Client: My target is a stress-response A/B barrel domain-containing protein from Pleosporomycetidae. How does my starting nanobody sit on it?

Target: MPQIQRLTLFKIPDAADLDQALAAYAKLEANNQKDGKPYILQMKAYKLHEDERSQGYTLAARTVFASLDDMKYYDNDCPAHGELKATVKPLIKGGPPLVLYMDF

Starting nanobody: QVQLVESGGGLVQAGGSLRLSCAASGSIFSRRAFGWYRQAPGKQRELVAAISVSGIANYADSVKGRFTISRDNAKNTVYLQMNSLKPGDTAVYYCNLLNWGREDDPDYWGQGTQVTVSS

Predicted structure:
Amino acid sequence: MPQIQRLTLFKIPDAADLDQALAAYAKLEANNQKDGKPYILQMKAYKLHEDERSQGYTLAARTVFASLDDMKYYDNDCPAHGELKATVKPLIKGGPPLVLYMDF
Amino acid sequence: QVQLVESGGGLVQAGGSLRLSCAASGSIFSRRAFGWYRQAPGKQRELVAAISVSGIANYADSVKGRFTISRDNAKNTVYLQMNSLKPGDTAVYYCNLLNWGREDDPDYWGQGTQVTVSS
């Protein structure tokens, strides 16, 4: 079964809030666990350059999972992701995040 | 599957207080982050408070200092303590999981609980 690469794009216009979101992703990298072990194979978040074609998205997060089941765990059951959601969701303006994933 | 039921709303005079409750059924409450949202007539639903798995709270600017979100994992319940209520807080209040979408799906939301603040 192929690995799953995921891109999550956020509209976070305030610069201090953007730094806060980056810090939340660093905590996710340190703390993600499934059955007591790290399970996110690769992850990094990036500030985006300003460009009209980016449609107001300011942050991109890349996460790689071993399977769709690990991605479902990430969305539904991962406590470290729950910490991130509680920090980041209030910072988002102008619409929901864009969530994209593909075979990797 | 998690089911969420809001309660505790009512009519209150400006300056008053209410405590909303969100009872969750199903497994895995302690692994989930929650939010309280509100929707006034003719307006979009907005997130007003969020609570992490570990109990860390975040608030919209419009309610900061007046509202407190909390959780009781033993009772599978999330609370919203609302103090210093203003007529602008009048809305239907909903609790839900924190997810990166699905707000447009009507089946994603419960019935909510009405809060009406009179002047």

Consultant: It lies mainly along the target's helical stretch from Asn76 to Pro90, numbering each chain sequentially rather than by an antibody scheme. CDR1 meets target Asn76, Asp77 and Gly82, while CDR2 covers Glu83 and Ala86. CDR3 reaches around target Lys85 and Lys89, and the framework also touches Lys89. The structures and binding changes we discuss are computed, and none is confirmed by measurement.

Client: Trial 1 is p.Arg32Lys+p.Ile56Tyr. Binder Arg32 rests against target Asn76, hydrogen-bonds to its backbone and forms a salt bridge with Asp77; binder Ile56 grazes target Glu83. Would the pair raise or lower binding?

Consultant: Lower it, the predictions suggest. Lys32 keeps both polar interactions but loses the packing, and Tyr56 remains peripheral. Either mutation could be responsible.

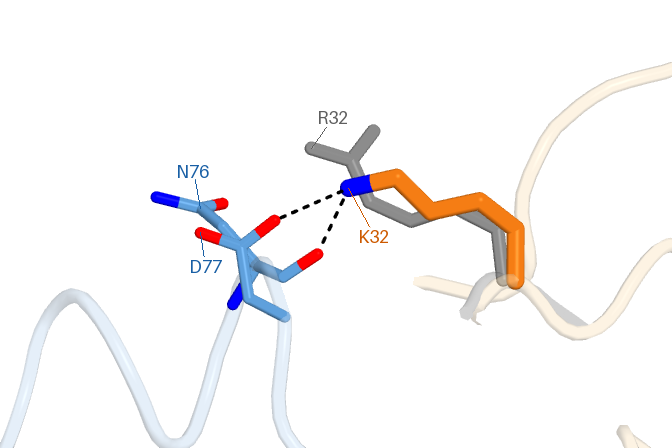
Binder p.Arg32Lys beside target Asn76 and Asp77, with the old side chain gray, the new one orange and target residues blue. Here and below, any dashes link polar atoms that lie close in one sampled model; the description keeps to bonds found in a majority of the models.

Client: Trial 2 is p.Pro106Phe, at a CDR3 residue with no lasting target contact. True or false: it weakens binding.

Consultant: True, as modelled. Phe106 makes no lasting contact either, but binder Glu103 loses its salt bridge to target Lys89. Perhaps proline's rigidity helps position the loop.

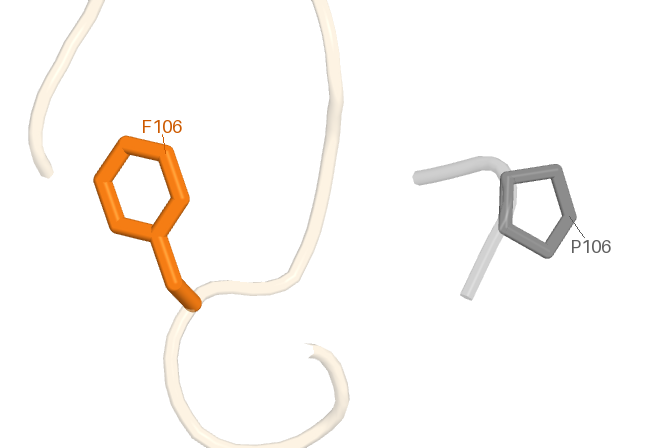
Binder p.Pro106Phe, with the old binder laid onto the new pose and no target residue close enough to draw.

Client: Trial 3 is p.Leu98Thr. Binder Leu98 lies against target Lys85 and Ala86, its backbone hydrogen-bonding to Lys85. Should I worry about binding?

Consultant: Yes, it is predicted to worsen greatly, and no reliable pose emerges. The shorter, more polar threonine may be unable to replace leucine's hydrophobic packing.

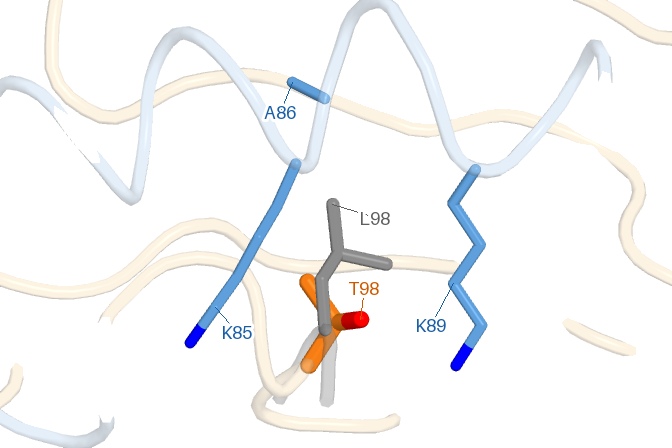
Binder p.Leu98Thr laid onto the earlier pose, near target Lys85, Ala86 and Lys89.

Client: Trial 4 is p.Ser54Val+p.Asn58Tyr. The serine hydrogen-bonds to target Glu83 through side chain and backbone, the asparagine to target Ala86's backbone. Would binding be worse or better?

Consultant: Worse, by prediction. Val54 touches Glu83 but keeps only the backbone bond. Tyr58 trades the Ala86 bond for one to target Thr87 and some packing, while binder Tyr37 loses its bond to target Lys89. The new contacts may not repay the lost ones, though neither mutation is isolated.

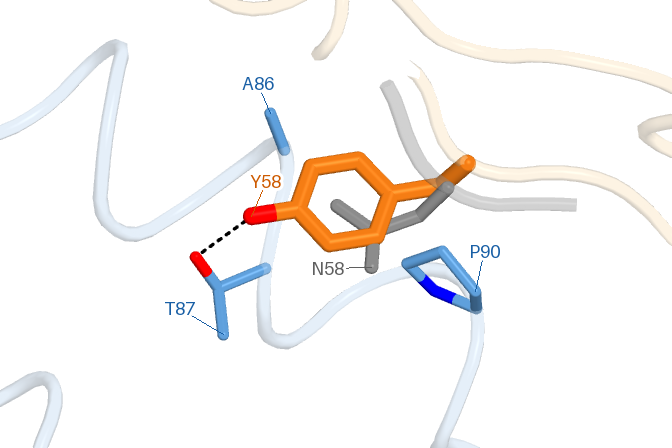
Binder p.Asn58Tyr beside target Ala86, Thr87 and Pro90.

Client: Trial 5 is p.Ala50Tyr+p.Trp100Tyr. The alanine touches target Ala86. The tryptophan nestles among target Phe10, Leu84, Lys85, Val88, Lys89, Ile92 and Pro97, hydrogen-bonding to His81. Should binding rise or fall?

Consultant: It is expected to fall sharply, with no dependable pose. Tyrosine might crowd position 50, underfill the tryptophan's largely hydrophobic pocket, or both.

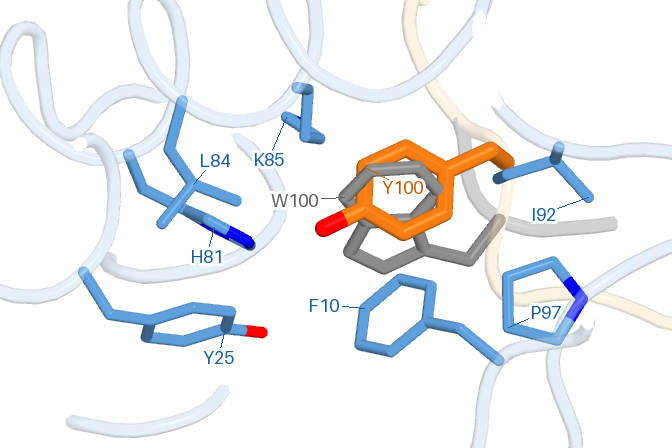
Binder p.Trp100Tyr among target residues including Phe10, His81, Leu84 and Ile92.

Client: Trial 6, p.Asn58Ser, shortens the residue bonded to target Ala86's backbone. True or false: binding weakens.

Consultant: True, and the predicted loss is large. Yet Ser58 keeps that bond, and binder Trp100 gains contact with target Val99, so the contacts don't explain it.

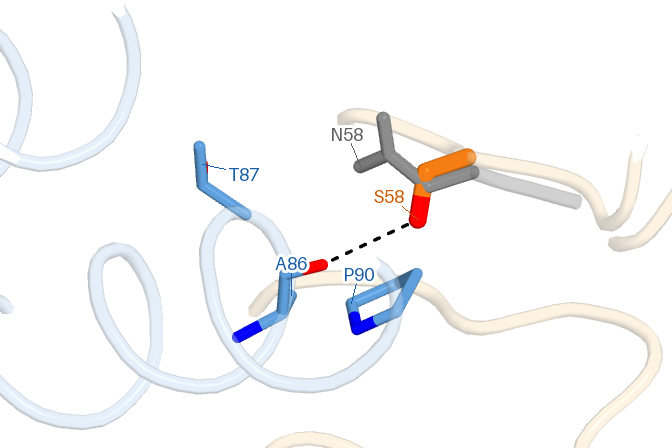
Binder p.Asn58Ser near target Ala86, Thr87 and Pro90.

Client: Trial 7 is p.Ala33Met, where the alanine sits against target Gly82. Any cause for concern?

Consultant: Yes, computed binding is much weaker. The nanobody adopts a different pose, with Met33 against target Asn76. Glycine lets a partner approach a helix closely, probably leaving too little room for methionine.

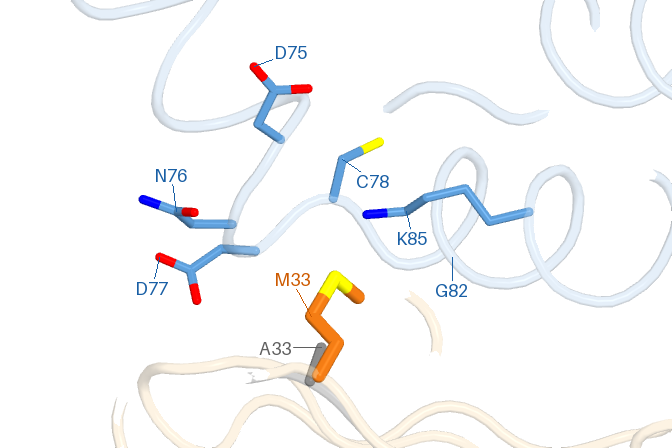
Binder p.Ala33Met near target Asn76, Gly82 and Lys85, with the old binder laid onto the new pose.

Client: Trial 8 is p.Ala50Thr, at the alanine touching target Ala86. Hypothetically, worse or better?

Consultant: Better, in the predictions, so it replaces the starting design as the baseline. Thr50 touches target Ala86 and Pro90 and hydrogen-bonds to Ala86's backbone. Its compact combination of methyl and hydroxyl seems to suit this spot, although binder Tyr37 loses its bond to target Lys89.

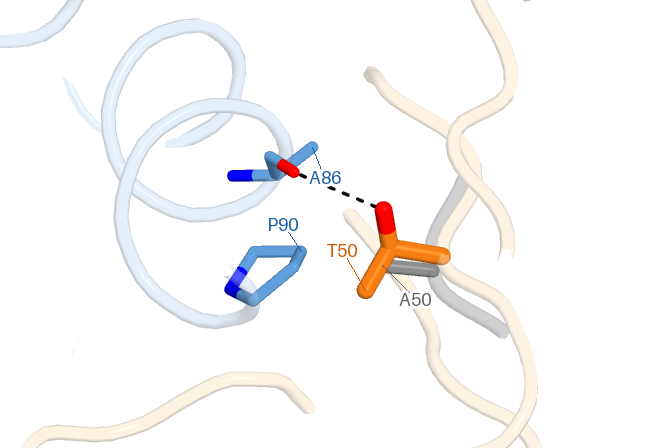
Binder p.Ala50Thr beside target Ala86 and Pro90.

Client: Trial 9 is p.Asn58Thr+p.Leu98Glu. The asparagine bonds to target Ala86's backbone; the leucine now touches target Lys85, Ala86 and Lys89. Would this raise or lower binding against the baseline?

Consultant: Lower it greatly, as modelled, leaving no trustworthy pose. Nearby lysines might seem to invite glutamate, but their hydrocarbon stems may prefer leucine. The mutation at 58 could also contribute.

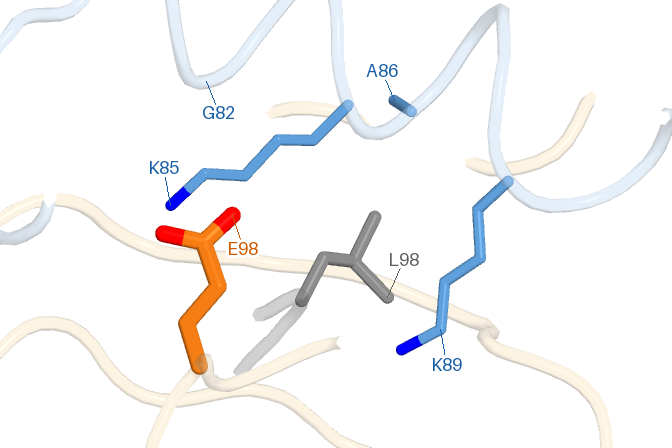
Binder p.Leu98Glu near target Gly82, Lys85, Ala86 and Lys89.

Client: Trial 10 is p.Val53Asn+p.Leu98Ser, changing that same leucine and a valine that touches target Pro79 and Gly82 and bonds to Glu83 through its backbone. True or false: the binder gets weaker.

Consultant: True, far weaker by prediction, and its placement is uncertain. Losing leucine's packing is again plausible, but this pair cannot separate the effects.

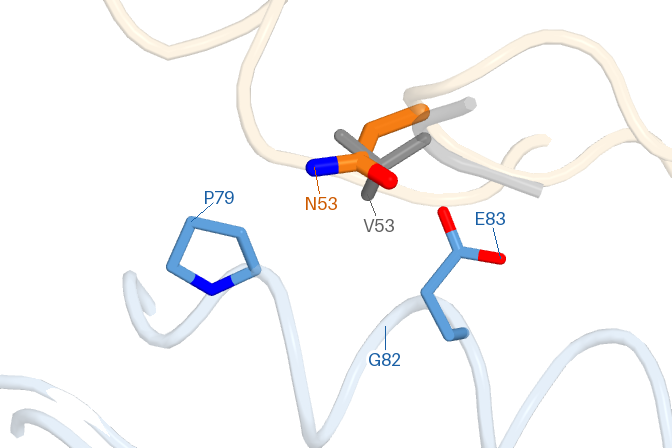
Binder p.Val53Asn laid onto the earlier pose, near target Pro79, Gly82 and Glu83.

Client: Trial 11 is p.Arg31Leu, where the arginine leans on target Pro79. Should I be worried?

Consultant: Yes, expected binding drops steeply. Leu31 still touches Pro79, but binder Arg32 loses its packing with target Asn76, and binder Leu98 with target Lys89. Arginine's charge may suit the nearby target Asp77, though the contacts hardly explain so large a drop.

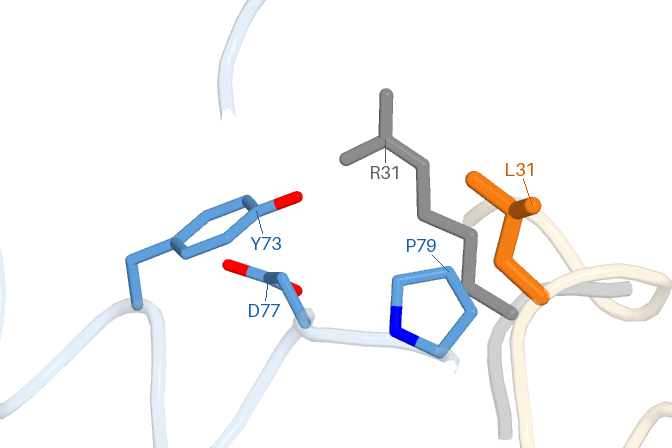
Binder p.Arg31Leu beside target Tyr73, Asp77 and Pro79.

Client: Trial 12 is p.Arg32Lys+p.Ser52Gly. The arginine engages target Asn76 and Asp77; the serine touches and hydrogen-bonds to target Glu83. Would this bind worse or better?

Consultant: Better, as computed, and both mutations join the baseline. Lys32 keeps the hydrogen bond and salt bridge, while Gly52 only brushes target Glu83 and Ala86. Contacts are lost overall, so they don't explain the gain; glycine might let CDR2 settle differently. Lys32 also appears in trial 1's losing pair, so its own effect is unclear.

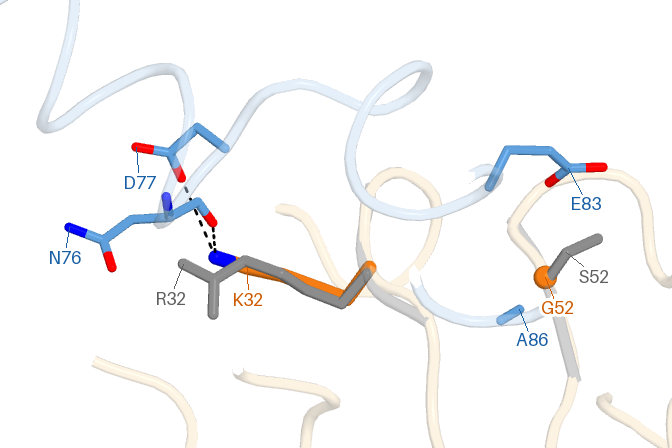
Binder p.Arg32Lys+p.Ser52Gly with target Asn76, Asp77, Glu83 and Ala86.

Client: Trial 13 is p.Leu98Tyr, at the leucine against target Lys85 and Ala86. Would binding go up or down?

Consultant: Far down, the predictions say, without a convincing pose. The ring may be too bulky. Together with the other replacements, this suggests that leucine's shape and hydrophobicity both matter.

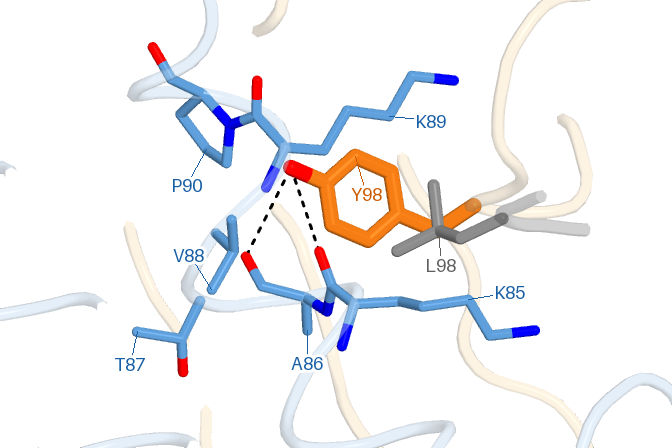
Binder p.Leu98Tyr beside target Lys85 through Pro90.

Client: Trial 14 is p.Ile28Glu+p.Val53Asn. The isoleucine has no persistent target contact; the valine touches target Pro79 and bonds to Glu83 through its backbone. True or false: binding weakens.

Consultant: False; predicted binding barely shifts, and the baseline stays. Glu28 remains unengaged, while Asn53 keeps valine's contacts and adds packing against target Glu83. That apparent tolerance points toward p.Leu98Ser as the problem in trial 10.

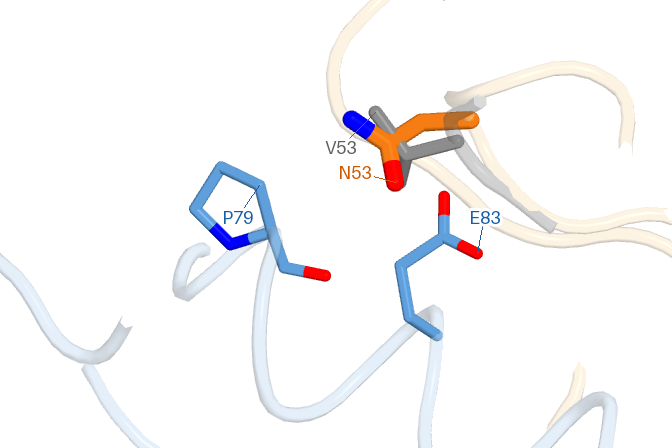
Binder p.Val53Asn beside target Pro79 and Glu83.

Client: Trial 15 is p.Ile51Tyr+p.Gly52Tyr. Both old residues skim target Ala86, and the glycine also Glu83. Need I worry about this pair?

Consultant: Yes, modelled binding is far poorer, with no clear pose. The rings may crowd the helix or distort CDR2, and neither can be blamed alone.

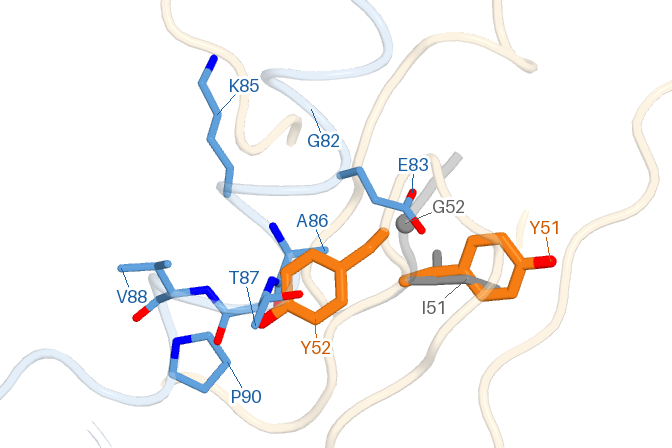
Binder p.Ile51Tyr+p.Gly52Tyr laid onto the earlier pose, near target residues including Glu83 and Ala86.

Client: Trial 16 is p.Val53Pro, at the valine touching target Pro79 and backbone-bonded to Glu83. Worse or better?

Consultant: Better, by prediction, and it is carried forward. Proline lacks a backbone NH and gives up that bond, but fits against target Pro79, Gly82 and Glu83. Broader packing and a stiffer loop may outweigh the loss.

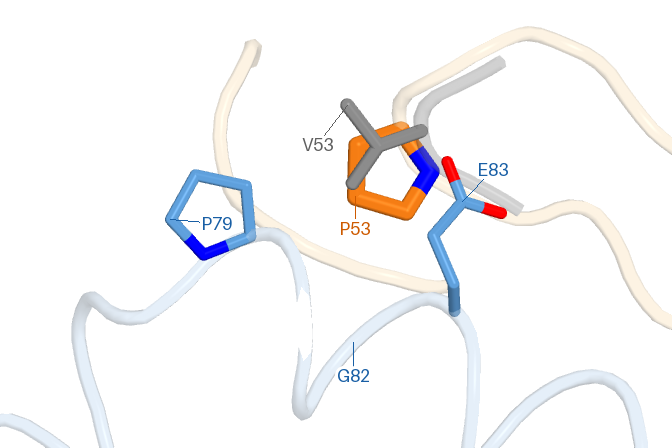
Binder p.Val53Pro beside target Pro79, Gly82 and Glu83.

Client: Which design comes out best overall?

Consultant: The one carrying p.Arg32Lys+p.Ala50Thr+p.Ser52Gly+p.Val53Pro. It is predicted to bind far better than the start, with a confidently modelled interface.

Final nanobody: QVQLVESGGGLVQAGGSLRLSCAASGSIFSRKAFGWYRQAPGKQRELVATIGPSGIANYADSVKGRFTISRDNAKNTVYLQMNSLKPGDTAVYYCNLLNWGREDDPDYWGQGTQVTVSS

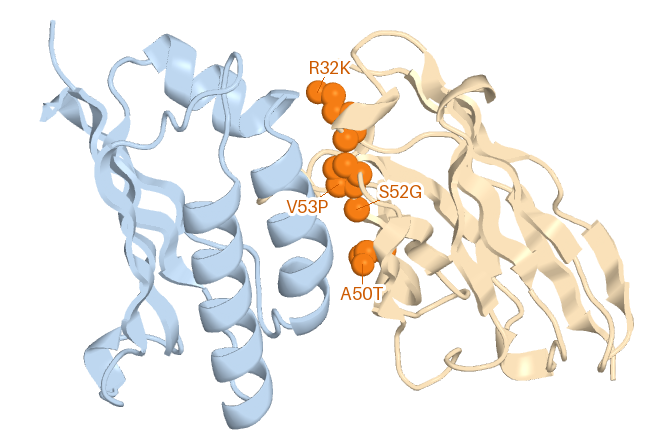
The final complex, with the target pale blue, the binder pale orange and side chains differing from the start as orange spheres.

Client: So what does this target want from a binder?

Consultant: The predictions favor a close fit along its helix, with hydrophobic anchors: binder Leu98 against target Lys85 and Ala86, and binder Trp100 in the pocket by target Phe10 and Leu84. Complementary charges flank these, binder Lys32 pairing with target Asp77 and binder Glu103 with target Lys89.

Elsewhere on the binder, they favor compact residues facing the helix: alanine at 33, a hydrogen-bonding threonine at 50, proline at 53 and, at least alongside Lys32, glycine at 52. They also favor keeping Arg31, Asn58 and Pro106, and possibly Ser54's hydroxyl for target Glu83. They argue against polar or aromatic replacements for Leu98 and against bulk at 33, and probably at 50 to 52, where that evidence comes only from paired mutations.